# Tuning a nanobody against At1g02740

The target is At1g02740, a flowering-plant protein, and the sequence used may be a single domain of it. The binder is a 112-residue nanobody, numbered sequentially rather than by an antibody scheme.

Target sequence: GSHFEEGERVLAKHSDCFYEAKVLKVEFKDNEWKYFVHYIGWNKSWDEWIRLDCLLKHSDENIEKQKEQGLKQQG

Starting nanobody: EVQLVESGGGLVQAGGSLRLSCVASGISIYFFAMAWYRQPPGNERDWVATIQGPHIDYADSVKGRFTVSRDNAKNTLYLQMNSLEPEDTATYYCWDSLDDIWGQGTLVTVSS

Computed backbone of the complex, before any changes:
């Protein structure tokens, strides 16, 4: 089954950074799970289908890693 | 612990401008969704704008008049309000999406 559900709060990868997002749709296609995500606070035109390897659970561990993301992506 | 403190509210005439500040502590404001909301007297809180990373989204009612920005060094979120209308009268709150935490609010009154 899917690792993520519709309505689930997640961290989703865009341009090498993870951002807070919400899973809008879940689809199994081409022998893999794909997820349609909305990035919180972005225009809906940025909503996109992404693969499992671009998603992380909204967990304490992953949130702490997200807090450190700024040091890597400053510039 | 996360705390948010709004300031900069006051009385301003229609057509005027005002800049609100939200100072955050306990959280870095860049990589998490932060938002401005407002609560007109006797009404529910309305969404104004959300910022995460390089992107900002605005409610239609304020688009073109309000601008969100931030100063990462001061860990401070700003709301620049131009062309104010009496309908913009409200208590303005900043909000931390991650912790679902609100500031105390700052009152903006726009007189005709």

The site spans the target's strand residues Y19 and E20, a loop from I40 to N43 with W46 nearby, and a helical stretch including I63, Q66, K67 and G70. Every structure and binding outcome here is predicted, and none is measured.

## Trial 1: Q52->L

If the binder is given Q52->L, it will likely bind worse. In CDR2, Q52 packs against the target's Y19 and E20 and hydrogen-bonds to the backbone of E20 and I40. Leucine's side chain cannot make those bonds, which may be why no reliable pose emerges. The starting design stays.

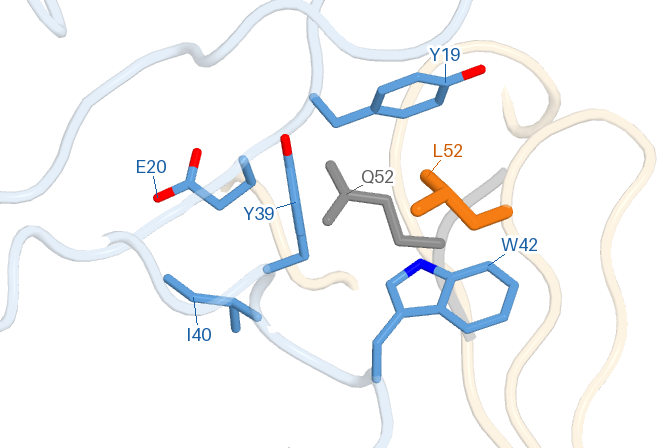
Q52->L near the target's Y19, E20 and I40, with the old side chain gray, the new one orange and target residues blue. Dashes in these pictures mark polar contacts in a single prediction; a bond that most other predictions lack is treated as absent in the text.

## Trial 2: Y30->F, D57->S

The binder is changed by Y30->F and D57->S, and the prediction is stronger binding. In CDR1, Y30 has no stable contact, while F30 grazes the target's Y19. In CDR2, serine keeps aspartate's backbone hydrogen bond to the target's G41 while shedding a charge. The binder's S28 gains packing on the target's G70, and its P54 loosens from Y19. Neither swap can be credited alone, and both carry forward.

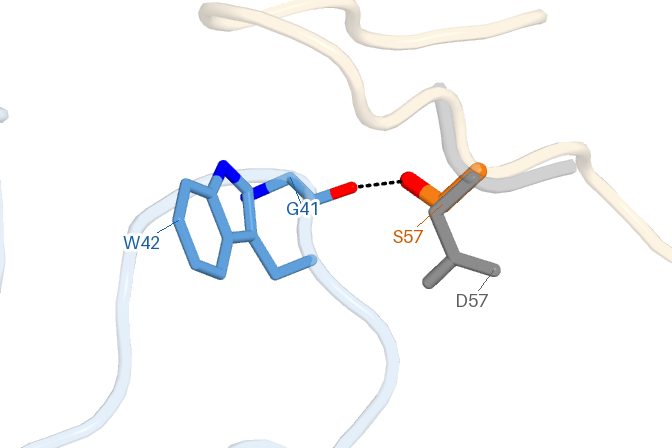
D57->S beside the target's G41 and W42.

## Trial 3: I29->N, H55->E, I56->E

Incorporating I29->N, H55->E and I56->E is expected to reduce affinity. The binder's I29 has no lasting contact and I56 only brushes the target's G41, but H55 lies against the target's W42 and W46. Glutamate is plausibly a poor partner for those rings, though any of the swaps could account for the uncertain pose. All are dropped.

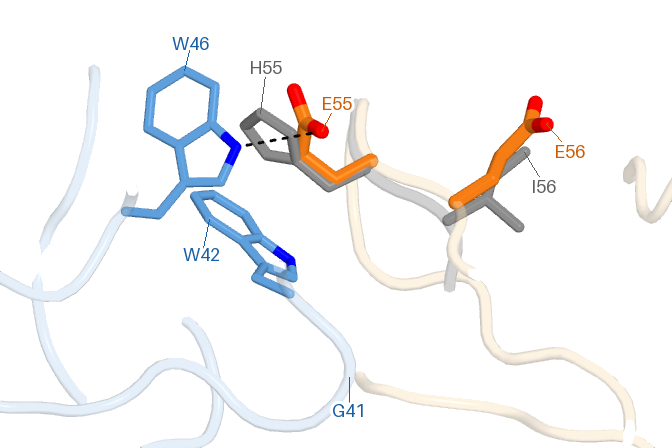
H55->E and I56->E by the target's G41, W42 and W46.

## Trial 4: S28->Y, F32->R, H55->M

With S28->Y, F32->R and H55->M, affinity will probably fall sharply. The binder's S28 sits against the target's G70 and Q74, F32 against Q66 and K67, and H55 against the tryptophans. Added bulk, a positive charge beside lysine and a lost ring are all suspects. No convincing pose forms, and the trial 2 design stands.

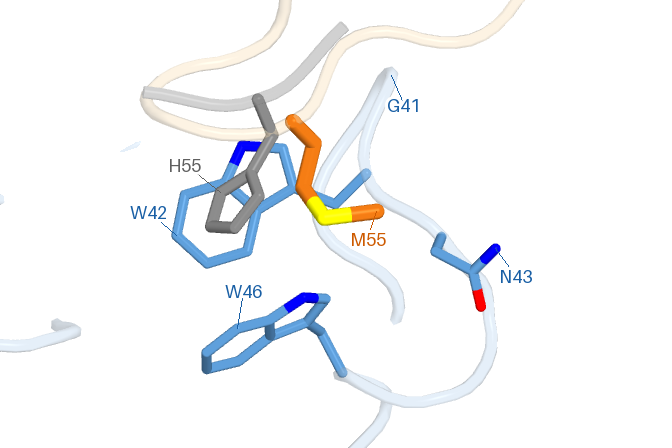
H55->M laid onto the earlier pose, near the target's W42 and W46.

## Trial 5: G53->M, S57->D

The model's verdict on G53->M with S57->D is greatly impaired binding. In CDR2, G53 just reaches the target's Y19, and S57 holds the backbone bond to G41. The swaps add a long side chain and restore a negative charge, but with no dependable pose their effects cannot be separated. Neither is kept.

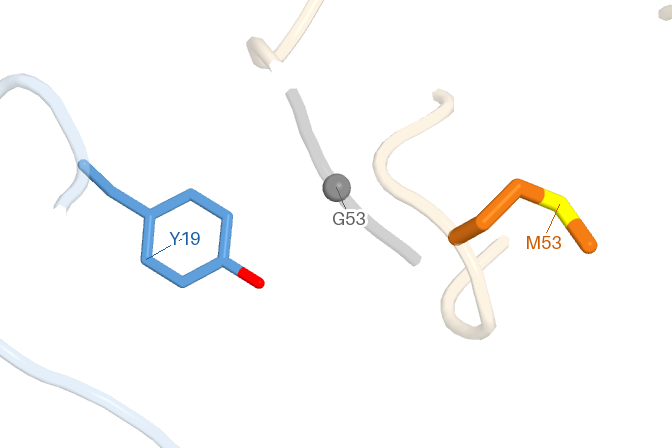
G53->M beside the target's Y19.

## Trial 6: L98->R

Given L98->R, the binder will likely bind far worse. In the best design so far, this CDR3 leucine nestles among the target's E20, H58, I63 and K67. In this pose a long, charged arginine may fit badly against isoleucine and lysine. The variant finds no clear placement, so leucine stays.

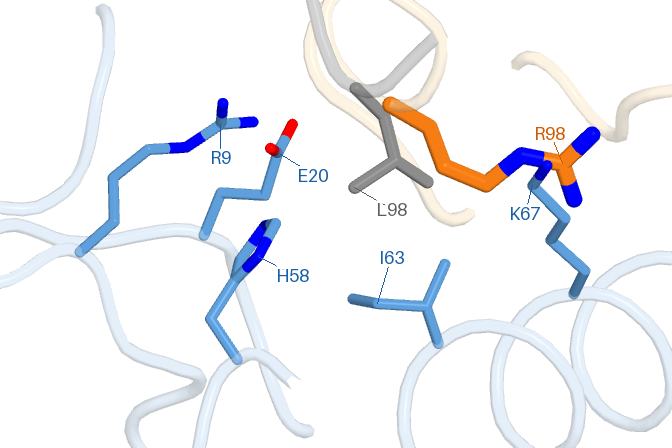
L98->R laid onto the earlier pose, among the target's E20, H58, I63 and K67.

## Trial 7: S28->D, G53->M, P54->H

The swaps are S28->D, G53->M and P54->H, and what follows is a predicted gain in binding. The pose shifts. In CDR2, M53 packs on the target's Y19, which glycine only skimmed. H54 hydrogen-bonds to the backbone of the target's G70, something proline cannot do, and rests against Q73 and Q74.

In CDR1, residue 28 leaves the target's G70 and Q74 for a light touch on K67. The binder's F30 settles on G70 and L71, F31 trades C17 and G70 for I63, and F32 releases Q66. Methionine at 53 is evidently acceptable in this company, and all three swaps carry forward.

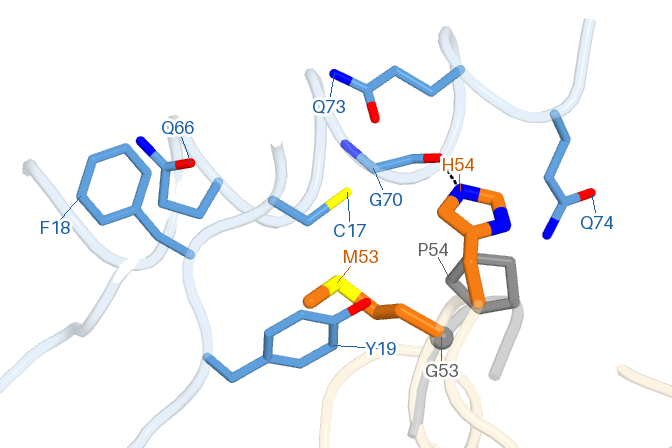
P54->H and G53->M near the target's Y19, G70, Q73 and Q74, with the old binder laid onto the new pose.

## Trial 8: M53->L, S57->F

Introducing M53->L and S57->F is predicted to cut affinity severely. The binder's M53 lies on the target's Y19, and S57 now lies on W46. Branched leucine may fit less well than flexible methionine, or phenylalanine may crowd the tryptophan. The pose becomes unreliable, and both swaps are discarded.

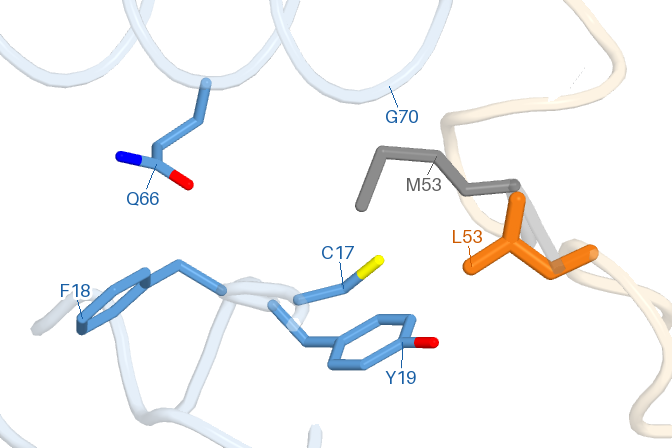
M53->L near the target's F18 and Y19.

## Trial 9: T50->P

In the event of T50->P, affinity will probably drop steeply. In CDR2, T50 hydrogen-bonds to the backbone of the target's G41 and packs on W42. Proline, which has no hydrogen to donate and may distort the binder's strand, only grazes G41. A new salt bridge from the binder's D28 to the target's K67 does not compensate, so threonine stays.

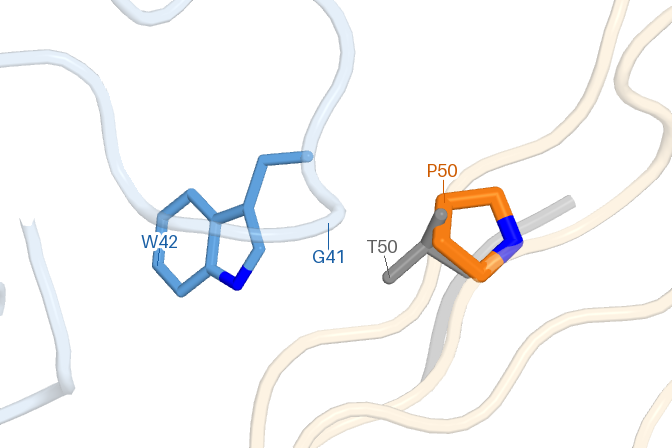
T50->P beside the target's G41 and W42.

## Trial 10: D28->T, F30->Y, F32->N

For D28->T, F30->Y and F32->N, the model gives weaker binding. T28 loses aspartate's slight contact with the target's K67, and N32 loses phenylalanine's packing on E20. Y30 gains a hydrogen bond to the target's G70 backbone but leaves L71. The binder's F31 slips from I63 and Q66 toward L71, and T50 loses its bond to G41. The new contacts apparently do not repay these losses, and the trial 7 design stands.

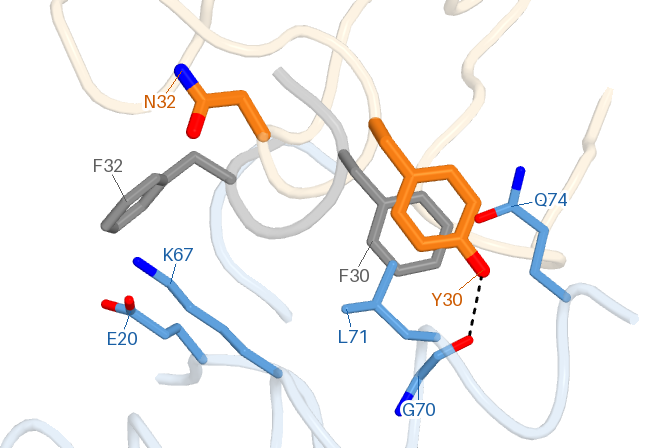
F30->Y and F32->N near the target's E20, G70 and L71.

## Trial 11: D28->T, F30->H, M53->F

If the binder takes D28->T, F30->H and M53->F, it will likely bind much worse. The swaps remove a charge near the target's K67, put a more polar ring where F30 meets G70 and L71, and stiffen the side chain facing Y19. Without a credible pose the cause stays open, and none is kept.

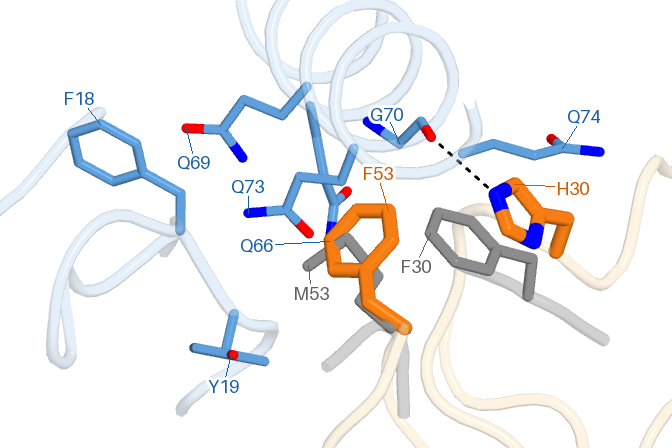
M53->F and F30->H near the target's Y19, G70 and Q74.

## Trial 12: L98->R

The binder is changed by L98->R, and the computed result is enhanced binding. Since the pose shifted, position 98 has had no steady target contact, and arginine makes none either. That probably explains why the swap is tolerated here, unlike in trial 6. The binder's D28 now packs on the target's K67 and forms a salt bridge with it, but the contacts do not show how arginine would cause this. R98 carries forward.

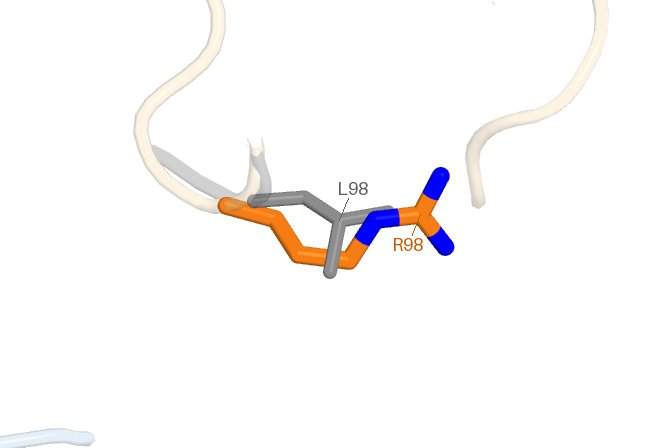
L98->R, with no target residue close enough to be drawn.

## Trial 13: F31->M, H55->W

Incorporating F31->M and H55->W is expected to reduce affinity greatly. M31 keeps phenylalanine's contacts with the target's I63, Q66 and K67 but loses E20. W55 meets the target's Y19, W42 and W46, just as histidine does. The binder's W47 comes off the target's N43, and T50 loses its G41 bond, so a lost ring or a larger one may unsettle the wider fit. Both swaps are dropped.

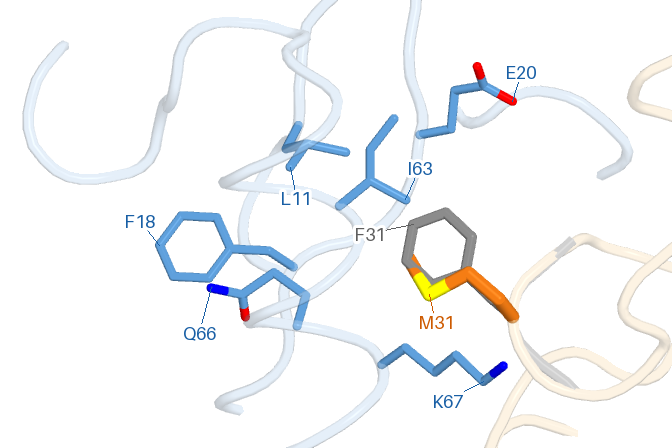
F31->M among the target's E20, I63, Q66 and K67.

## Trial 14: D28->L, F32->G

With D28->L and F32->G, affinity will probably decrease a great deal. Leucine cannot keep D28's salt bridge to the target's K67, and glycine removes the ring lying on E20. Either loss could explain the absence of a trustworthy pose. The best design so far is unchanged.

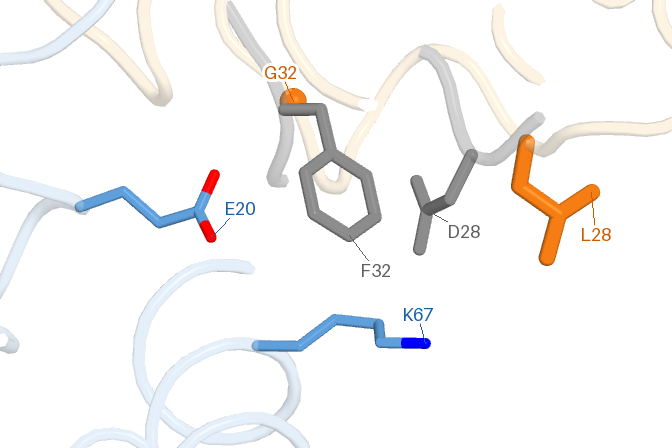
D28->L and F32->G laid onto the earlier pose, beside the target's E20 and K67.

## Trial 15: F32->M

The model's answer to F32->M is much weaker binding. Methionine fails to hold phenylalanine's contact with the target's E20. The binder's F31 also leaves E20, and D28 loses K67, despite new packing elsewhere on L71, G41 and W42. This lone swap suggests that the ring braces CDR1 in a way a flexible side chain cannot, so F32 stays.

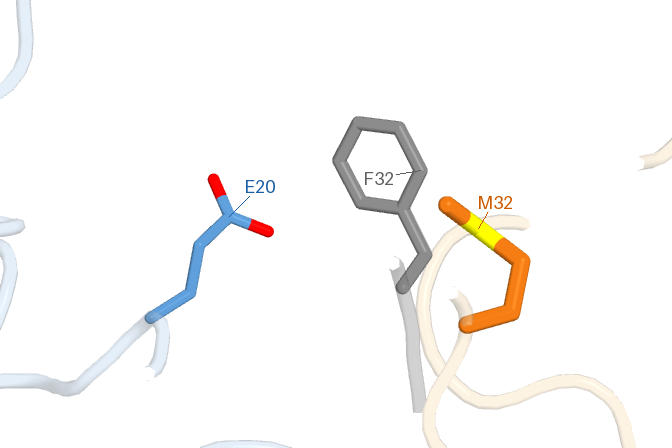
F32->M beside the target's E20.

## Trial 16: H54->S, S57->W

Given H54->S and S57->W, the binder will likely bind far worse. S54 loses histidine's bond to the target's G70 backbone and its packing on Q73, probably because it is too short. Residue 57, now tryptophan, moves from the target's W46 to W42. The binder's H55 leaves W46, F31 leaves E20 and W47 leaves N43. New hydrogen bonds to the target's Y19 and Q74 do not make up the difference, and neither swap is kept.

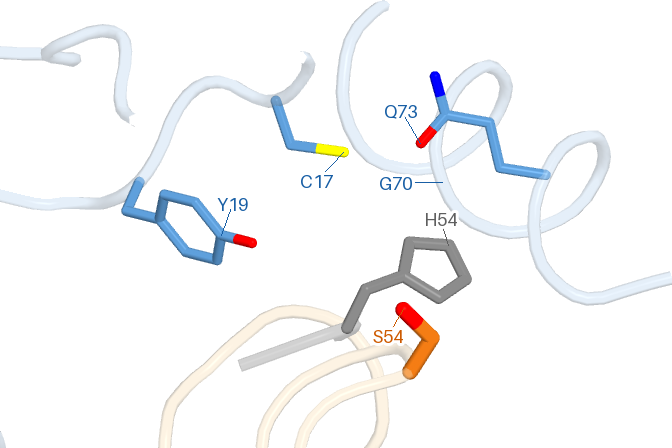
H54->S near the target's G70 and Q73.

## The best design and what the target wants

The best design comes from trial 12 and carries S28->D, Y30->F, G53->M, P54->H, D57->S and L98->R. Its modelled interface is confident, and it is predicted to bind far better than the start.

Final nanobody: EVQLVESGGGLVQAGGSLRLSCVASGIDIFFFAMAWYRQPPGNERDWVATIQMHHISYADSVKGRFTVSRDNAKNTLYLQMNSLEPEDTATYYCWDSRDDIWGQGTLVTVSS

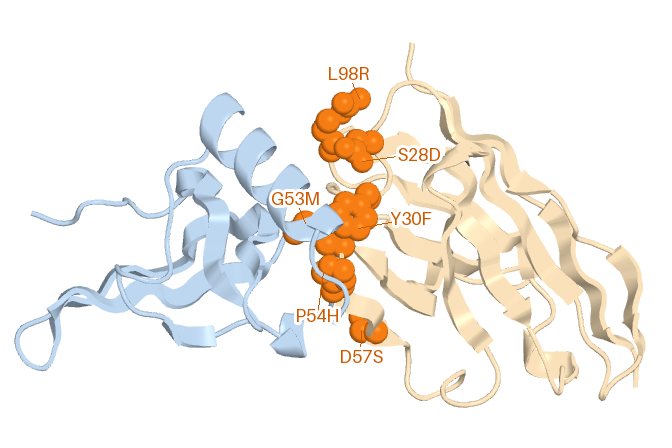
The final complex, with the target pale blue, the binder pale orange and side chains that differ from the start as orange spheres.

In CDR1, the predictions favor phenylalanines at 30, 31 and 32, covering the target's G70 and L71, its I63, Q66 and K67, and its E20. The case is clearest for F32, which was replaced on its own. An aspartate at 28 complements the target's K67, though that salt bridge does not rescue a poor fit elsewhere.

In CDR2, they favor hydrogen-bonding side chains: T50 to the target's G41 backbone, Q52 to W42 and H54 to the G70 backbone. Flexible M53 suits the target's Y19, while H55 and a small S57 suit the surface around W46. The support for positions 53 to 57 comes only from combined swaps.

The predictions argue against proline at 50, leucine at 52, loss of the ring at 32 and, less certainly, large aromatics at 53, 55 or 57. Arginine at 98 is favored only in the pose where that position is clear of the target, so a swap needs judging afresh whenever the binder moves.